# Swapping side chains in an antibody against a Brachybacterium polyketide cyclase

The target was a polyketide cyclase from Brachybacterium: MTAPRLQLVHPVDAPPAIVWEVLTDIAGTPQVLTGVERVELLTDGPYAEGTRWRETRTMLGRSATMELEVAETEPLHRTVIRSAVGKIGYRTVFTLRELVDGDTELRLENVADLPPRGGLRGLGDEVSGRIGLAASKPTMAQDLTDIAAAAARRAR

The starting binder was an antibody Fv: VH: QVQLQQPGAELVKPGTSMKLSCKASGYTFTDAVIHWVKQRPGQGLEWIGMIIPEFDKIKYNENFKSKATLTVDKSSSTAYMQFSSLTSEDSAVYYCVREIYNDEHNVYIMDYWGQGTTLTVSS VL: DIVLTQSPASLAVSLGQRATISCRASESLISKGYDYLHWYQQKPGQPPKLLIFRASTLESGIPVRFSGSGSRTDFTLTINPVEADDVATYYCHQSRKSPRTFGSGTKLEIK

The predicted pose of the binder on its target:
């Protein structure tokens, strides 16, 4: 069974090193990401596997807070961030590829991690995951635009 | 088989504008970058610029920024270079060149050149 | 802009002998552990053809009598043994930095 997924790609007018700096500066995300109101780091130290934070987003006067964790990271190339909405887990995978001009292709894949259940409950989990991914698309597209703009400004 | 098809020759008058074409086949057009290179008779090679078709992302040699405009038509796998106001200094052979990622060596290489268009600007 | 200076501008070599062509860059062409210097062959009336990329890697289908060496700023194309089919102009090209630039060319002739 193929897990539900969302994939977005954005070119960035900056080399991968600068894009990586913007992407992994968790404390700085309220200044970069339009939808982020505040961030609370839950771990000490540099961005690495196991780094955790709470991220509060405000949309149309309503606030929602999510806890996020770095599940995997390969500096300058790939980082995987885990989150959950209710019982449905999500993985957000950022991948950086250097373009021929030295700038960056930034790829975002958001995947719903469905629990290993069958029957009507498994179908319900799959539907809930698809709804969550679809609802996240405008926010993630804006996040990519914001990251790209911030990286391009820093590279100037 | 990779091909970059260019018209063989073009004869035009000074002061006109013109669009040179480069039709790609034998590979997925958006997987590669198209460069344009100028070679005047008996002279070396001069890089004009490149376009990344997937994103319409363009870089120009500063010396050509006011002379040339690079575009692509993804539906026809064709790259174009349009000249503004031609002069005799624009008489040259113009190549389109493919640069593609080589998976074996993990590097972009300029591995295929079109046959070139000989542009003659003459009154 | 990175300037590539080729020498000699032309050379004449007897069949079966070694030809050596130099390319010197105005700044280092190393990035991420590799030299971004490439060699092209251009026969009269034809487009350039890739011979060697990243200083020393032979393109598929190119005879092993072509080889490249050097690093940083000083690079050499060697043709050994020279054959009649090798009459051409040879260009070095750098992809390290925009704008892309080419050497002025070296014309090889058989004497």

The site on the target comprised strand residues Val9, His10, Pro11, Arg97, Glu98, Leu99, Asp103, Glu105 and Arg107, and loop residues Asp13, Val100 and Asp101. Numbering runs sequentially along each chain and follows no antibody scheme. All structures and outcomes here were computed, and real binding may differ.

## Mutant 1

Heavy-chain Ile52Phe and Phe55Leu were combined with light-chain Lys32Asp. Ile52 had rested on target Leu99 and Val100, Phe55 had covered target Val9, Pro11, Leu99 and Glu105, and Lys32 had formed a salt bridge with target Glu98.

The prediction was that binding went sharply down. The antibody could not be placed reliably. Reshaped packing and an acid facing Glu98 were both plausible causes.

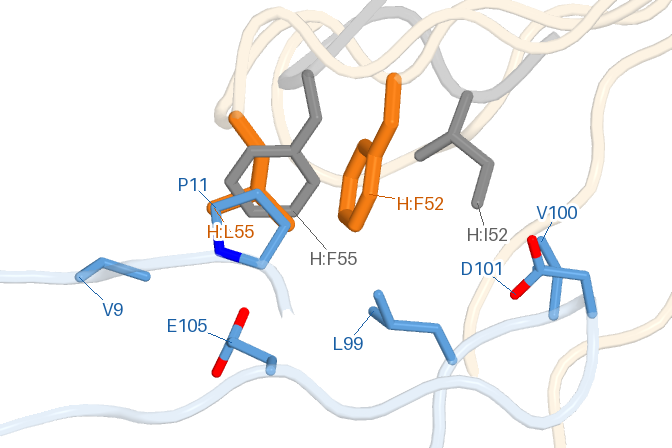
Heavy-chain Phe55Leu and Ile52Phe, with old side chains gray, new ones orange, and target residues including Pro11, Leu99 and Val100 blue. In every panel, a dashed line is a polar contact in that particular model; the description keeps to bonds found in a majority of the models.

## Mutant 2

Heavy-chain Ile52Leu and Glu54Asp altered the isoleucine lying against target Leu99 and Val100 and shortened an acid close to the like-charged target Glu105.

As modeled, the pair appeared to impair binding. No dependable structure emerged to explain why two such conservative swaps were costly.

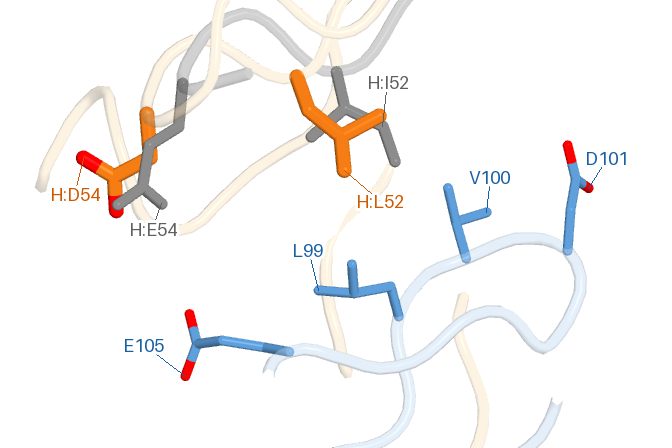
Heavy-chain Ile52Leu and Glu54Asp beside target Leu99, Val100 and Glu105.

## Mutant 3

Heavy-chain Phe55Leu and Lys57Glu came with light-chain Arg100Gly. Phe55 had covered the patch around target Pro11, Lys57 had formed salt bridges with target Asp13, Asp101 and Asp103, and Arg100 had grazed target Val100.

Against the working design, still the starting antibody, this was predicted to be a far poorer binder. Its contacts were uncertain, but an acid among aspartates probably caused repulsion.

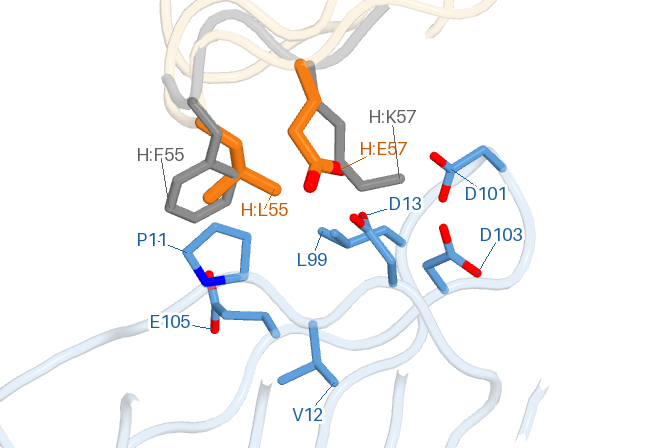
Heavy-chain Phe55Leu and Lys57Glu, laid onto the earlier design's pose, near target Pro11, Asp13, Asp101 and Asp103.

## Mutant 4

Light-chain Ser98Phe replaced a small CDR-L3 residue that had made no lasting contact with the target.

Predicted binding went up sharply, and this became the working design. The new ring lay against target Asp101, probably adding buried surface where serine had fallen short. The gain came despite the loss of a hydrogen bond from heavy-chain Tyr108 to target Arg97.

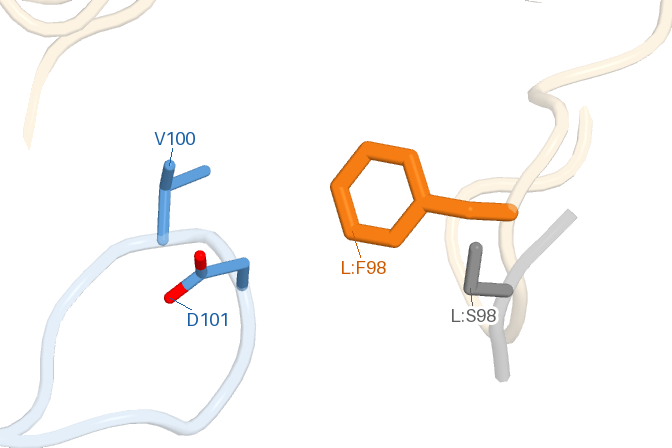
Light-chain Ser98Phe beside target Val100 and Asp101.

## Mutant 5

Heavy-chain Tyr108Ile accompanied light-chain Arg100Leu. Tyr108 had hydrogen-bonded to the backbone of target Glu98 and leaned on target Leu99 and Val100, while Arg100 had only brushed Val100.

In the model, these swaps appeared to impair binding severely, leaving no trustworthy arrangement. Isoleucine lacks a hydroxyl for that hydrogen bond, although either swap could have been responsible.

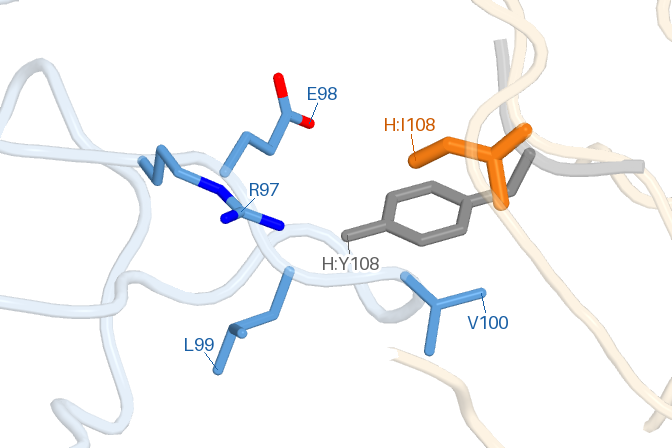
Heavy-chain Tyr108Ile, laid onto the earlier design's pose, with target Arg97 through Val100.

## Mutant 6

Heavy-chain Lys57Arg changed the lysine bridging target Asp13, Asp101 and Asp103, while light-chain Arg100Asp reversed a charge at the edge of target Val100.

Compared with the working design, a much poorer binder was predicted, with no reliable placement. Arginine's broader tip may have fitted the aspartates badly, or the light-chain reversal may have done the harm.

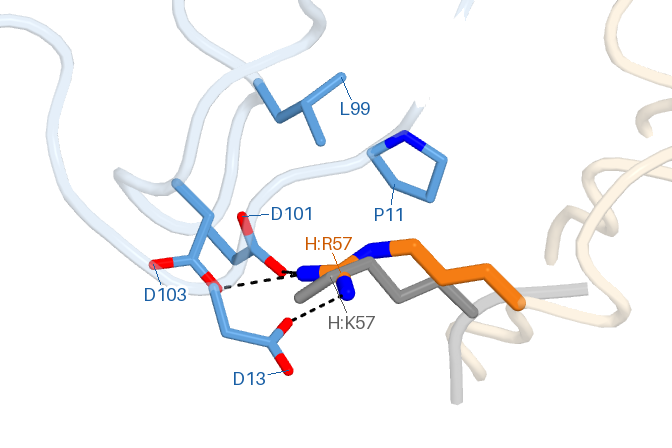
Heavy-chain Lys57Arg near target Asp13, Asp101 and Asp103.

## Mutant 7

Light-chain Lys32Tyr put a neutral ring in place of the lysine paired with target Glu98.

The computed call was that binding went down. Tyrosine found no stable partner, so the missing salt bridge was the likely cost. Heavy-chain Tyr108 regained its hydrogen bond to target Arg97, evidently without compensating.

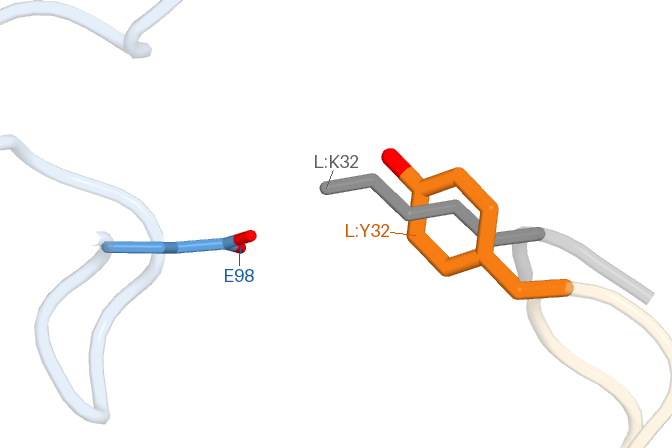
Light-chain Lys32Tyr beside target Glu98.

## Mutant 8

Heavy-chain Phe55Leu and light-chain Phe98Arg replaced the rings lying on the target's Pro11 patch and Asp101, respectively.

When modeled, the combination appeared to weaken binding greatly. The new contacts could not be established, but lost aromatic packing at either position was a reasonable explanation.

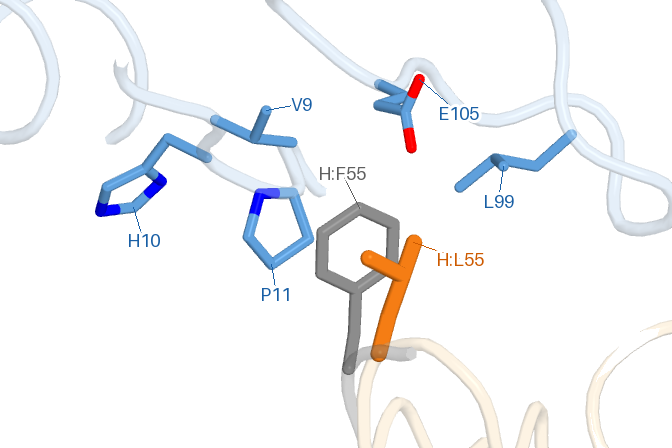
Heavy-chain Phe55Leu with target Val9, His10, Pro11 and Leu99.

## Mutant 9

Heavy-chain Phe55Gln and light-chain Phe98Asn exchanged the same rings, on target Pro11 and Asp101 respectively, for polar amides.

Relative to the working design, the antibody was expected to bind far more poorly, and its position was unresolved. Amides probably could not replace the rings' broad surfaces, though each position's share remained unknown.

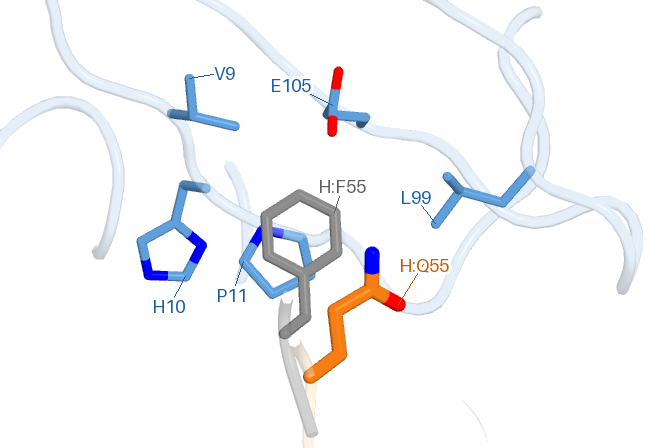
Heavy-chain Phe55Gln with target Val9, His10, Pro11 and Leu99.

## Mutant 10

Heavy-chain Met50Trp enlarged a residue touching target Val100 and Asp101, and heavy-chain Tyr108Phe removed the hydroxyl from the tyrosine bonded to the target's Glu98 backbone.

Predicted binding fell steeply. With no convincing complex to inspect, crowding by tryptophan and a lost hydrogen bond both remained possible reasons.

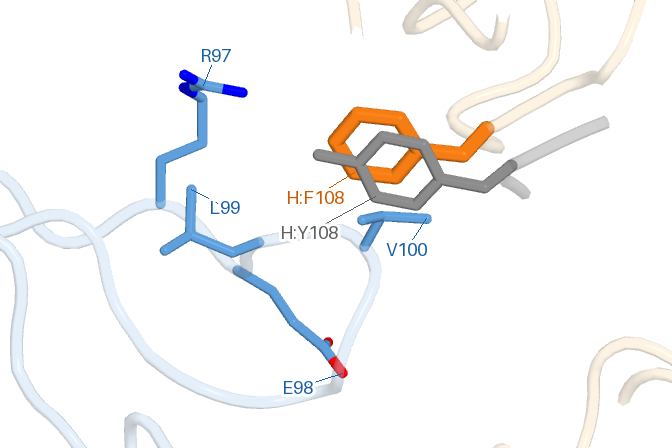
Heavy-chain Tyr108Phe alongside target Arg97 through Val100.

## Mutant 11

Heavy-chain Lys59Arg and Tyr108Asp were made together. Lys59 had contacted target Asp101, and Tyr108 had engaged target Glu98, Leu99 and Val100.

The modeled pair appeared to impair binding. Arg59 still met Asp101, but Asp108 kept only the Val100 contact, and heavy-chain Ile52 lost its packing on that valine. The short acid probably covered this stretch less well than tyrosine, though it was not tested alone.

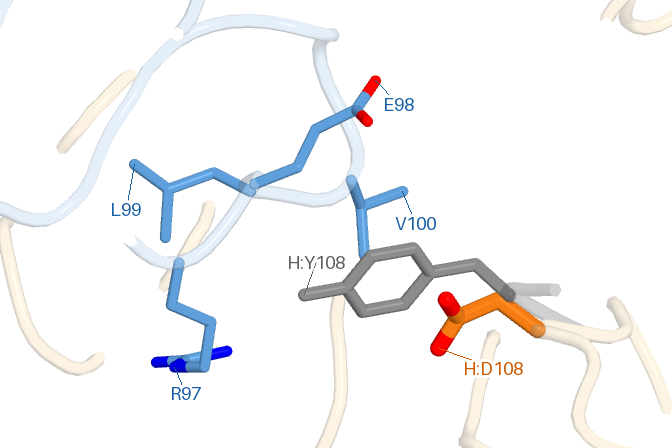
Heavy-chain Tyr108Asp alongside target Arg97 through Val100.

## Mutant 12

Light-chain Ser31Tyr and Tyr36Leu changed two CDR-L1 residues, neither of which had consistently reached the target.

Against the working design, this was predicted to be a better binder, and both swaps were carried forward. Tyr31 lay against target Glu98 and hydrogen-bonded to it, while Leu36 made no regular contact. Heavy-chain Tyr108 also recovered its bond to target Arg97. Tyrosine's longer reach offered one explanation, but the gain belonged to the pair.

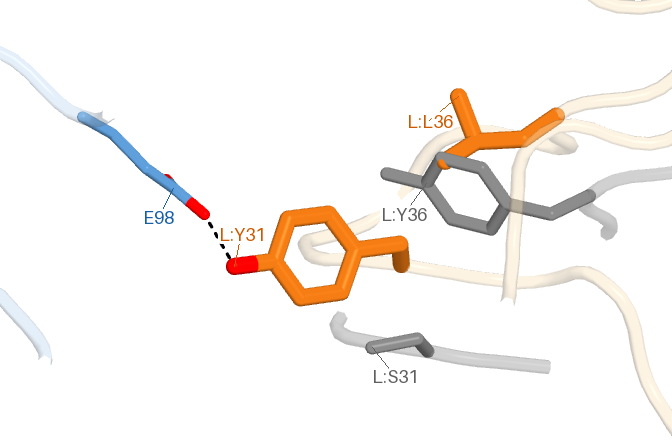
Light-chain Ser31Tyr and Tyr36Leu with target Glu98.

## Mutant 13

Light-chain Arg100Thr shortened a side chain that had just skimmed target Val100.

The prediction had binding going down. Threonine made no persistent contact, but losing so faint a touch hardly explained the result. Arginine may have helped support the surrounding loops.

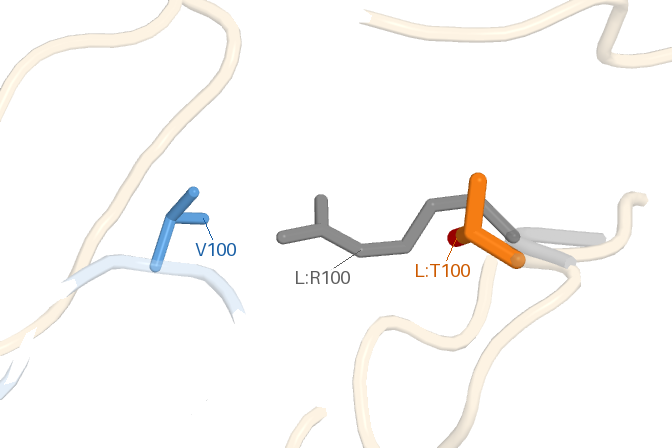
Light-chain Arg100Thr near target Val100.

## Mutant 14

Heavy-chain Ile34Met and Glu54Lys were joined by light-chain Tyr34Ile. Neither residue 34 had held a target contact, while Glu54 had sat near another acid, target Glu105.

As modeled, the trio appeared to enhance binding, and all three entered the working design. Lys54 formed a salt bridge with Glu105, though it also approached the positive target Arg107. Both residues 34 stayed off the interface, and heavy-chain Tyr108 lost its bond to target Arg97. Turning repulsion into attraction plausibly helped, but no mutant isolated that swap.

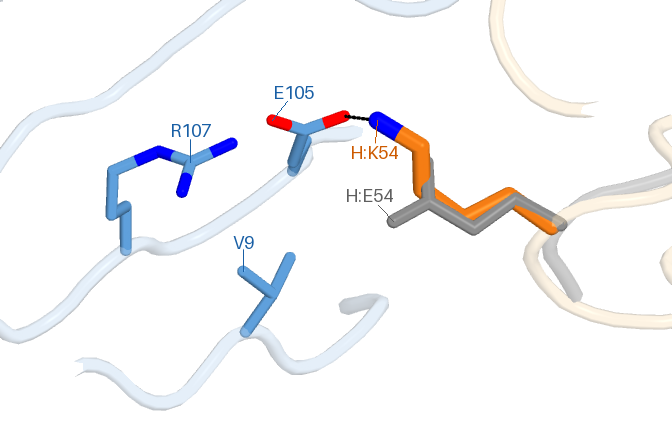
Heavy-chain Glu54Lys with target Val9, Glu105 and Arg107.

## Mutant 15

Heavy-chain Tyr101Phe was paired with light-chain Glu59Gln. Tyr101 had lightly touched target Arg97, and Glu59 had lacked any regular target partner.

Compared with the working design, predicted binding was essentially unchanged, and the swaps were not kept. Neither new residue engaged the target, suggesting that both positions were peripheral.

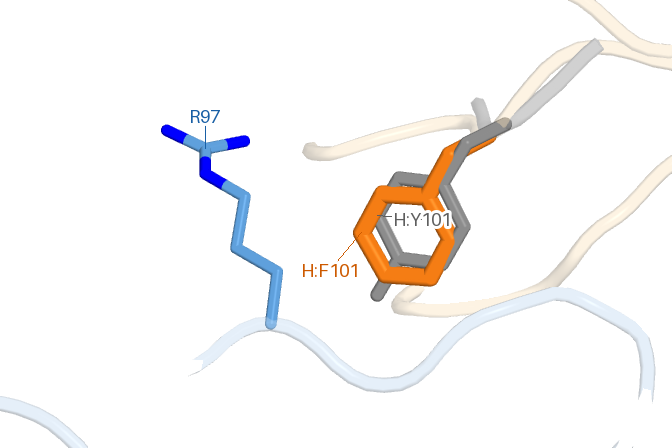
Heavy-chain Tyr101Phe near target Arg97.

## The resulting design

The best design overall was mutant 14: VH: QVQLQQPGAELVKPGTSMKLSCKASGYTFTDAVMHWVKQRPGQGLEWIGMIIPKFDKIKYNENFKSKATLTVDKSSSTAYMQFSSLTSEDSAVYYCVREIYNDEHNVYIMDYWGQGTTLTVSS VL: DIVLTQSPASLAVSLGQRATISCRASESLIYKGIDLLHWYQQKPGQPPKLLIFRASTLESGIPVRFSGSGSRTDFTLTINPVEADDVATYYCHQSRKFPRTFGSGTKLEIK

It carried heavy-chain Ile34Met and Glu54Lys with light-chain Ser31Tyr, Tyr34Ile, Tyr36Leu and Ser98Phe. It was predicted to bind far better than the starting antibody, through a confidently modeled interface.

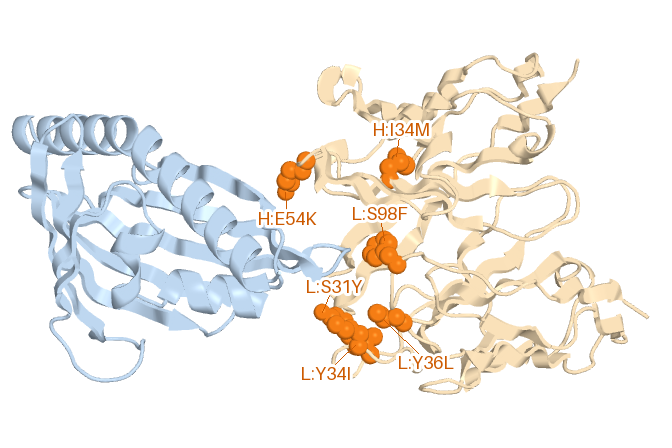
The final complex, with the target pale blue, the binder pale orange and side chains that differ from the start as orange spheres.

## What this target wanted

The predictions favored lysines facing the target's acids: heavy-chain Lys57 at Asp13, Asp101 and Asp103, heavy-chain Lys54 at Glu105, and light-chain Lys32 at Glu98. Of these, only Lys32 was tested alone.

They also favored nonpolar and aromatic cover. Heavy-chain Val33, Met50, Ile52 and Tyr108 surrounded target Leu99 and Val100, with Tyr108 also bonding to the target's Glu98 backbone, while heavy-chain Phe55 covered target Val9 through Pro11. Light-chain Phe98, which joined heavy-chain Lys59 against target Asp101, gave the clearest single gain, and light-chain Tyr31 added a ring and a hydrogen bond at target Glu98. The bond to target Arg97 did not track the outcomes.

The predictions disfavored replacing light-chain Lys32 or Arg100, despite the arginine's faint contact. Every mutant that altered heavy-chain Ile52, Phe55, Lys57 or Tyr108 also fared worse, always alongside other swaps, so the safer course was to preserve that core and add contacts around its rim.